Side-chain replacements in a minibinder against a putative acyltransferase

The target is a putative acyltransferase from Bacilli.

Target sequence: MEDYLERGQVFALFDQDGTAELIGVYVLLKTRPGTMELVNLAIREEFRRKGYGKRLIKDALTRSKQAGIRTLEVGTANSSLGPLELYLKCGFRMTHLDLDFFRRHYPEPIFENEVECRDMVRLKHDL

Starting binder sequence: MIKKLNLSLEVLNFVSKFMRALKIAEKRRKGGKLTKKEEKYLKDFEKELKRLQKKYKDEQSKEMLTALSKVFYLLN

A model of the two together, with the target as the first chain:
Amino acid sequence: MEDYLERGQVFALFDQDGTAELIGVYVLLKTRPGTMELVNLAIREEFRRKGYGKRLIKDALTRSKQAGIRTLEVGTANSSLGPLELYLKCGFRMTHLDLDFFRRHYPEPIFENEVECRDMVRLKHDL
Amino acid sequence: MIKKLNLSLEVLNFVSKFMRALKIAEKRRKGGKLTKKEEKYLKDFEKELKRLQKKYKDEQSKEMLTALSKVFYLLN
């Protein structure tokens, strides 16, 4: 019940030189006492590989720590090698696989770079 | 600048749907052919975006939904 009172929080990165062009977003959800989940980090394709992903992840870690959170969790698809590398470089550790996550939650197979998005790789960062 | 937006659960769920809509729209912009389901997803997304823009008038919801709208129509 009380985790519904926190609601999800969206953190959006906007281009400073423009008229608020959205570069990327992430969502923080409090899932249980002391734990938040970083949900759906996304960077628009033309802004990728410029450090914005790392910047957003570091922002999420800082905010979670300042809020007294002890663990920040994240999931990414087995096919999403760029995000996986990025999370690992930011100090996240893999904890387990949620096998067949995408087959259970999506009606059709999803492919990324010729690899089926099938399993959710779960990671955590202790704060 | 990273901005914090406190949004209702309904708008938050829509932000998650935007991520898939974004991937589909980017595929089309690169010359990819969309499946019937991908085309329907974009149509349904646009419909829901308009509904939410009419429903949520608080400034933070308007800011997020406007930003999503701008990106969605830019990518077509």

All structures and binding outcomes here are computed predictions, and none has been tested by experiment.

1. The first design makes the replacement S16L in the binder's first helix, where serine forms a hydrogen bond with target N40. It ranks far better than the start and becomes the current lead. Leucine gives up the hydrogen bond and rests against target V27 and V39. Covering these nonpolar strand residues is probably worth more than the polar contact, since a hydroxyl group can bond to water about as readily as to a protein partner.

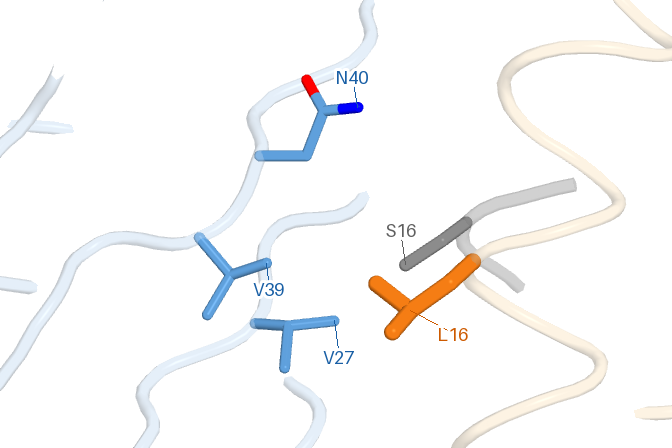
S16L beside target V27, V39 and N40, with the old side chain in gray, the new one in orange and target residues in blue. In every panel, a dashed line is a polar contact in that particular model; a bond that most other predictions lack is treated as absent in the text.

2. One helical turn along, M19I replaces a methionine that lies against target V25, N40 and A42. The ranking is about the same, and the current lead keeps M19. Isoleucine meets the same target residues, which suggests that this patch accepts either a flexible or a branched nonpolar side chain of similar volume.

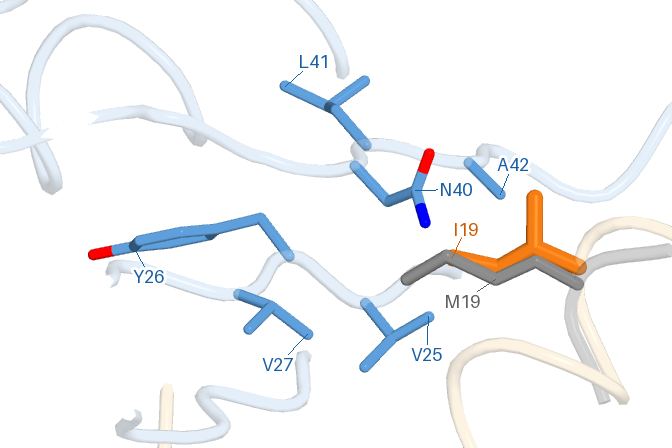
M19I with target V25, N40, A42 and their neighbors.

3. E26D shortens an acidic side chain in the first helix. The glutamate makes a salt bridge with target R48 and a hydrogen bond to the backbone of target E45, despite that residue's like charge. This design ranks far worse, so E26 stays. Aspartate makes neither bond, yet still sits against target E45. Being one methylene shorter, it seems to bear the repulsion without reaching the partners that compensate for it.

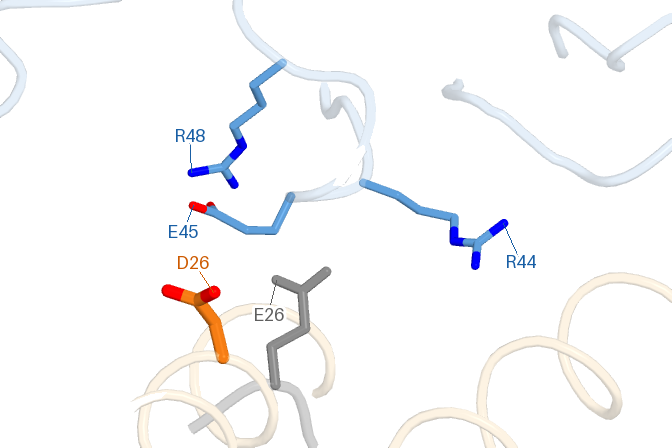
E26D with target R44, E45 and R48.

4. L16M exchanges the leucine that covers target V27 and V39 for a longer, unbranched side chain. Little changes in the ranking, and L16 is retained. Methionine only grazes these valines. Taken with the serine result, this suggests that nonpolar character matters more at position 16 than an exact fit.

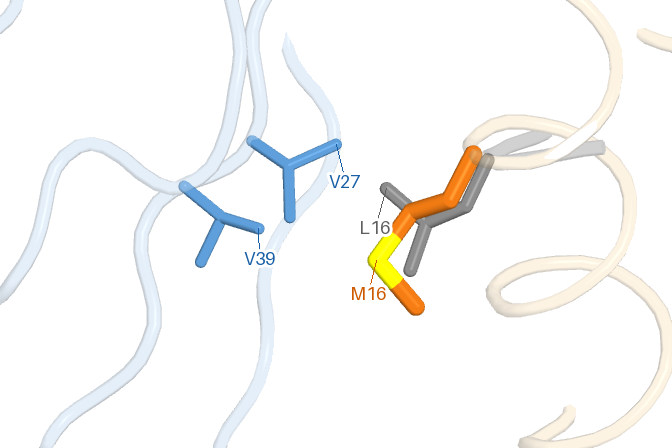
L16M with target V27 and V39.

5. In the binder's third helix, E63D replaces a glutamate that has only marginal contact with target F14. The result ranks far worse than the current lead and is dropped. The prediction cannot place this binder on the target with confidence, so no contacts can be assigned to the aspartate. Its weaker tendency to form a helix might contribute, but the old contact does not explain so large a fall.

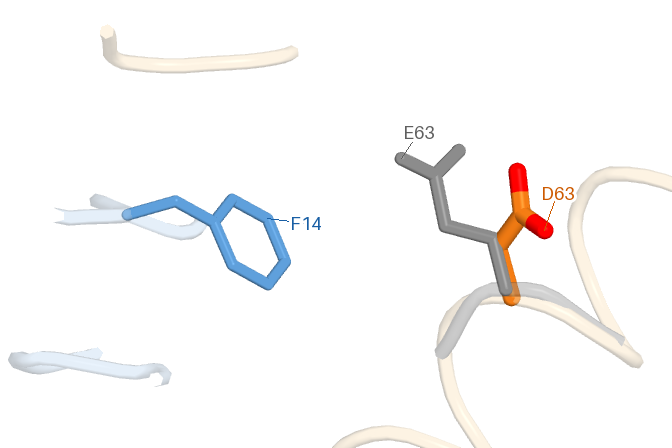
E63D with target F14.

6. E63W puts a large aromatic ring at the same site, where glutamate brushes target F14. This too ranks far worse, and E63 remains. Again there is no reliable model of the bound state. Since both a smaller acid and a bulky aromatic fare badly, glutamate may support the binder's fold or its placement in a way that the interface contacts do not reveal.

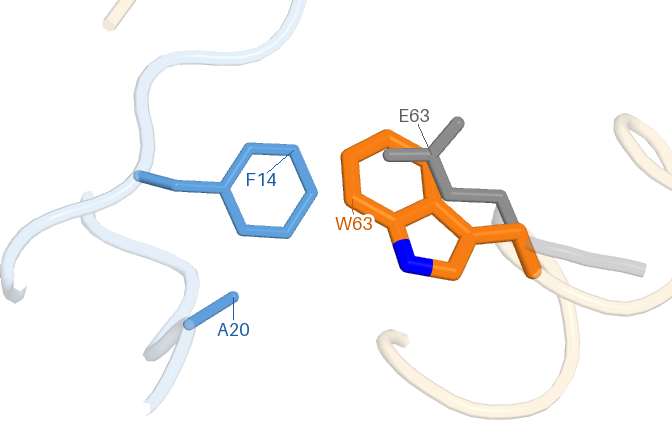
E63W with target F14 and A20.

7. S69T adds a methyl group to a third-helix serine that has no persistent contact with the target. The design ranks worse, leaving S69 in the current lead. Threonine finds no lasting partner on the target either, so the contacts offer no explanation. One possibility is that its branch next to the backbone is awkward within the helix.

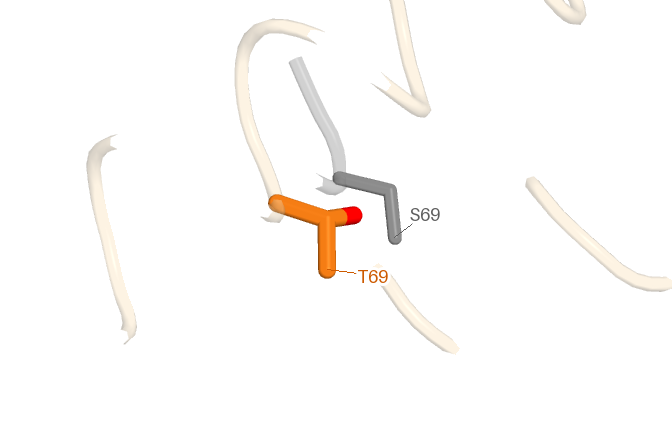
S69T, with no target residue near enough to be drawn.

8. Early in the first helix, L12V trims a leucine that touches target G8, V10 and V27. It ranks better, and V12 joins L16 in the current lead. Valine stays against target G8 and V10 but no longer reaches V27. Its compact shape may sit more comfortably than leucine's where the target's loop runs into a strand, although the contacts alone do not account for the gain.

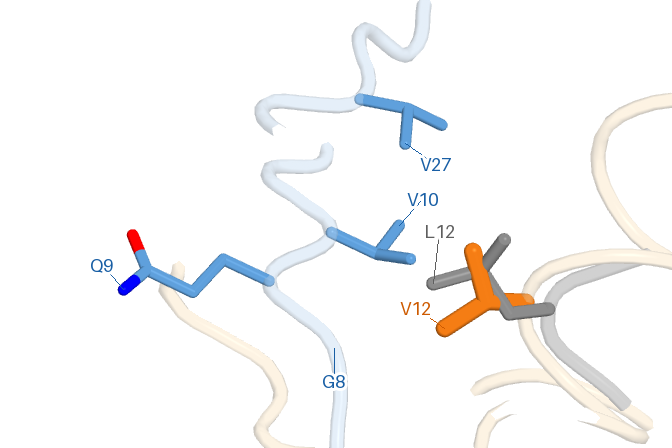
L12V with target G8, Q9, V10 and V27.

9. At the far end of that helix, K30R replaces a lysine that lies along target E45 and forms a salt bridge with it. Arginine ranks better and is carried forward. It keeps the same partner and the same kinds of contact. The advantage may come from its broad guanidinium group, which offers a carboxylate more ways to hydrogen bond than lysine's amino group does.

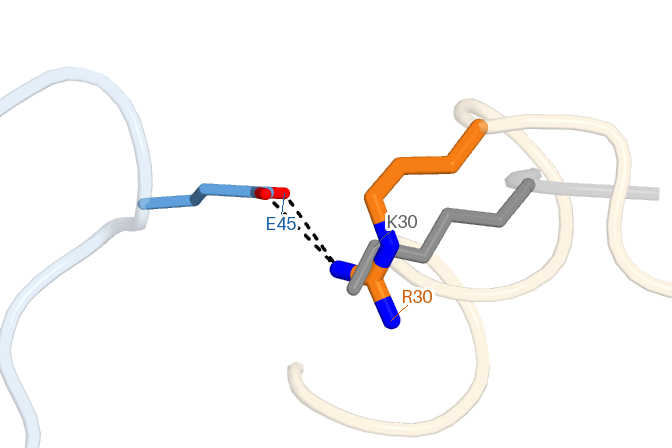
K30R with target E45.

10. L74K introduces a positive charge near the end of the third helix, where leucine makes glancing contact with target R44. The design ranks about level with the current lead, which keeps L74. Lysine forms salt bridges with target E21 and E46, and elsewhere binder M64 comes against target L22. However, the new charge is also close to the positive R44 of the target. That repulsion, together with the cost of drawing charges out of water, may cancel the benefit of the bridges.

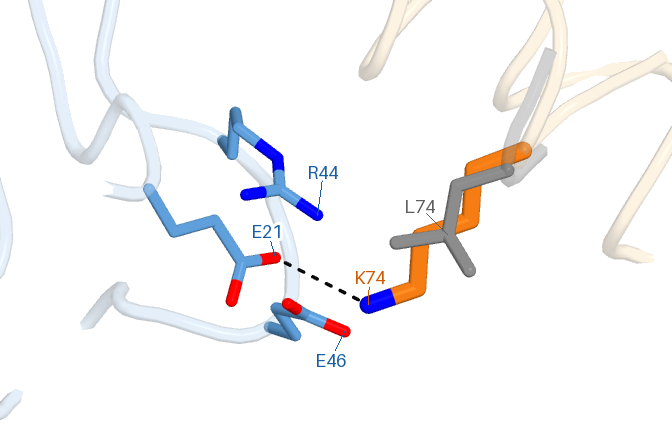
L74K with target E21, R44 and E46.

11. L9Y alters the start of the first helix, where leucine lightly touches the target loop residues L5 and E6. There is no real change in rank, and the replacement is not kept. Tyrosine makes no consistent contact with the target. Binder M64 gains contact with target L22, while binder M1 loses its backbone hydrogen bond to target F14 and binder M19 loses contact with target L41. Neither leucine nor tyrosine appears to contribute much at this site.

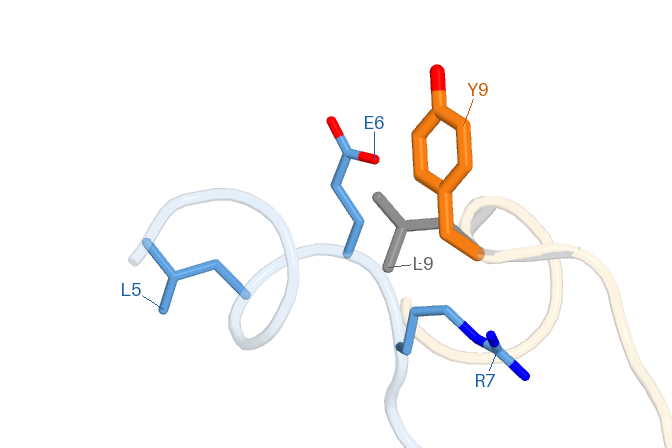
L9Y with target L5, E6 and R7.

12. E26H replaces the first-helix glutamate that pairs with target R48 and hydrogen bonds to the backbone of target E45. Histidine ranks far worse, so the current lead is unchanged. It touches target E45 and forms a hydrogen bond with it, but the bridge to R48 is gone. Binder R30 also loses its packing against target E45, as does binder M19 against target L41. Aspartate and histidine both forfeit the R48 bridge, which suggests that this position needs glutamate's charge and length together.

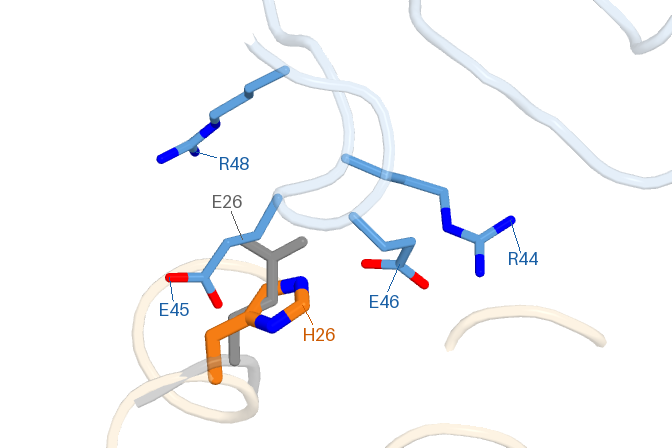
E26H with target R44, E45, E46 and R48.

13. V15S puts a small polar residue in the first helix, in place of a valine that nestles against target V10 and V25. The design ranks far worse and is set aside. Serine retains only a faint contact with target V10, and the backbone of binder I2 loses its hydrogen bond to target R63. The likely cause is poorer coverage of the target's nonpolar strands, in line with the advantage of leucine over serine at binder position 16.

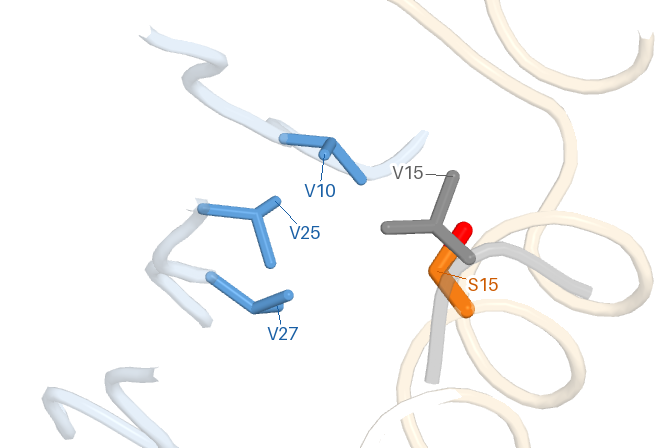
V15S with target V10, V25 and V27.

14. V12F enlarges the first-helix residue that sits against target G8 and V10. It ranks about the same as the current lead, so V12 stays. Phenylalanine keeps those contacts and extends to target Y4, R7 and V27. Binder L9 now meets target R7, and binder N13 touches target D3 and hydrogen bonds to the backbone of target Y4. In exchange, binder V15 loses target V10 and V25, and binder L16 loses target V39. The ring seems to trade packing on the strands for contact with the loop, with no net benefit.

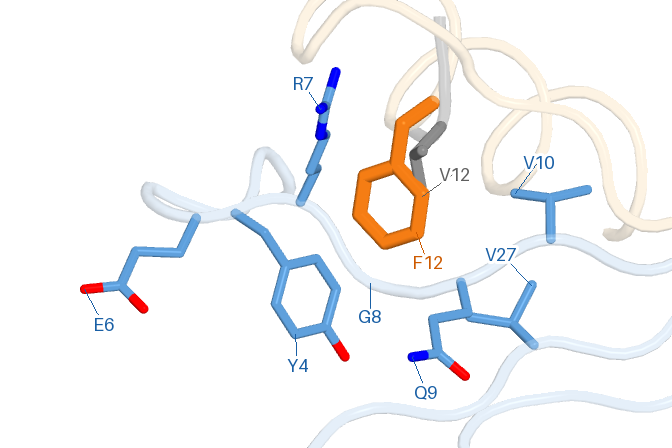
V12F with target Y4, R7, G8, V10, V27 and their neighbors.

15. In the binder's N-terminal strand, I2Y replaces an isoleucine that contacts target F11, L13, L56 and D59 and whose backbone hydrogen bonds to target R63. With tyrosine the design ranks far worse, and I2 is retained. The new side chain still meets target L13, L56 and D59 and adds a hydrogen bond to the backbone of target R55, but the F11 contact and the R63 bond disappear. The ring is probably too long to fit between the target's strand and helix as isoleucine does.

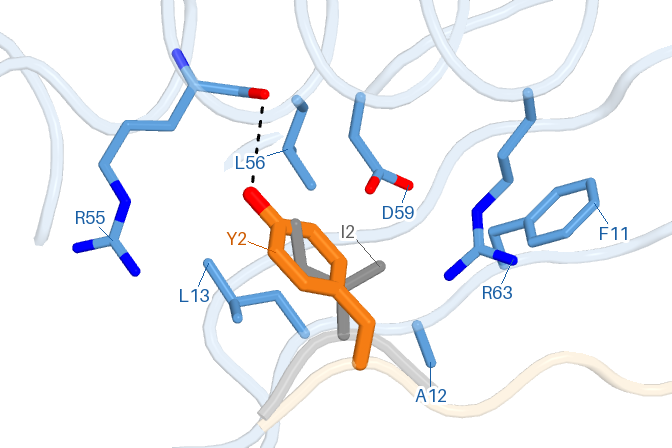
I2Y with target F11, L13, R55, L56, D59 and R63.

16. L9D places a short acidic side chain at the start of the first helix, where leucine skims target L5 and E6. This design ranks better and becomes the current lead. Aspartate lies against target Y4 and E6 and hydrogen bonds to the backbone of target R7. Binder N13 gains contact with target Y4 and a hydrogen bond to the backbone of target L5. Farther away, binder M64 meets target L22, while binder M19 loses target L41. A short hydrogen bond acceptor apparently engages this loop as leucine and tyrosine do not, and it leaves the packing of binder V15 and L16 intact.

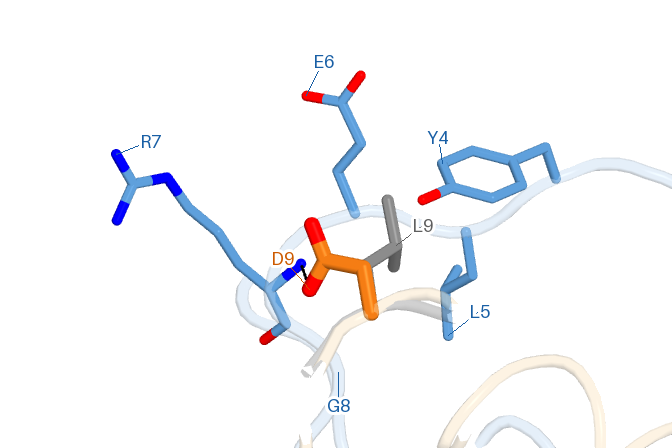
L9D with target Y4, L5, E6, R7 and G8.

The best design overall is L9D+L12V+S16L+K30R. It ranks far better than the start, and its interface is predicted with confidence.

Final binder sequence: MIKKLNLSDEVVNFVLKFMRALKIAEKRRRGGKLTKKEEKYLKDFEKELKRLQKKYKDEQSKEMLTALSKVFYLLN

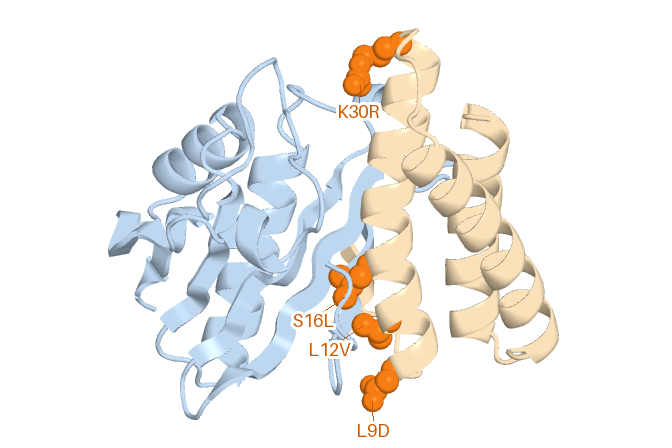
The whole final complex, with the target in pale blue, the binder in pale orange and the side chains that differ from the start as orange spheres.

Against this target, the predictions favor a nonpolar helix face laid across target V10, V25, V27, V39 and A42. On the binder, that means valine at 15, leucine or methionine at 16, and methionine or isoleucine at 19. At position 12, valine is preferred to leucine, and phenylalanine does about as well as valine. Alongside this face, binder K3 and L5 pair through their backbones with target A12 and V10, and isoleucine at binder position 2 fits between target F11, L13 and L56.

Toward the ends of the helix, the predictions favor charged side chains of suitable reach: aspartate at 9 for the backbone of target R7, glutamate at 26 for target R48 and the backbone of target E45, and arginine at 30 for the E45 side chain. They disfavor serine at binder positions 15 and 16, tyrosine at 2, and aspartate or histidine at 26. They also favor keeping binder E63 and S69, although these have little or no contact with the target. Extra contacts bring no predicted gain in the cases where they come with a nearby like charge or displace packing on the nonpolar face.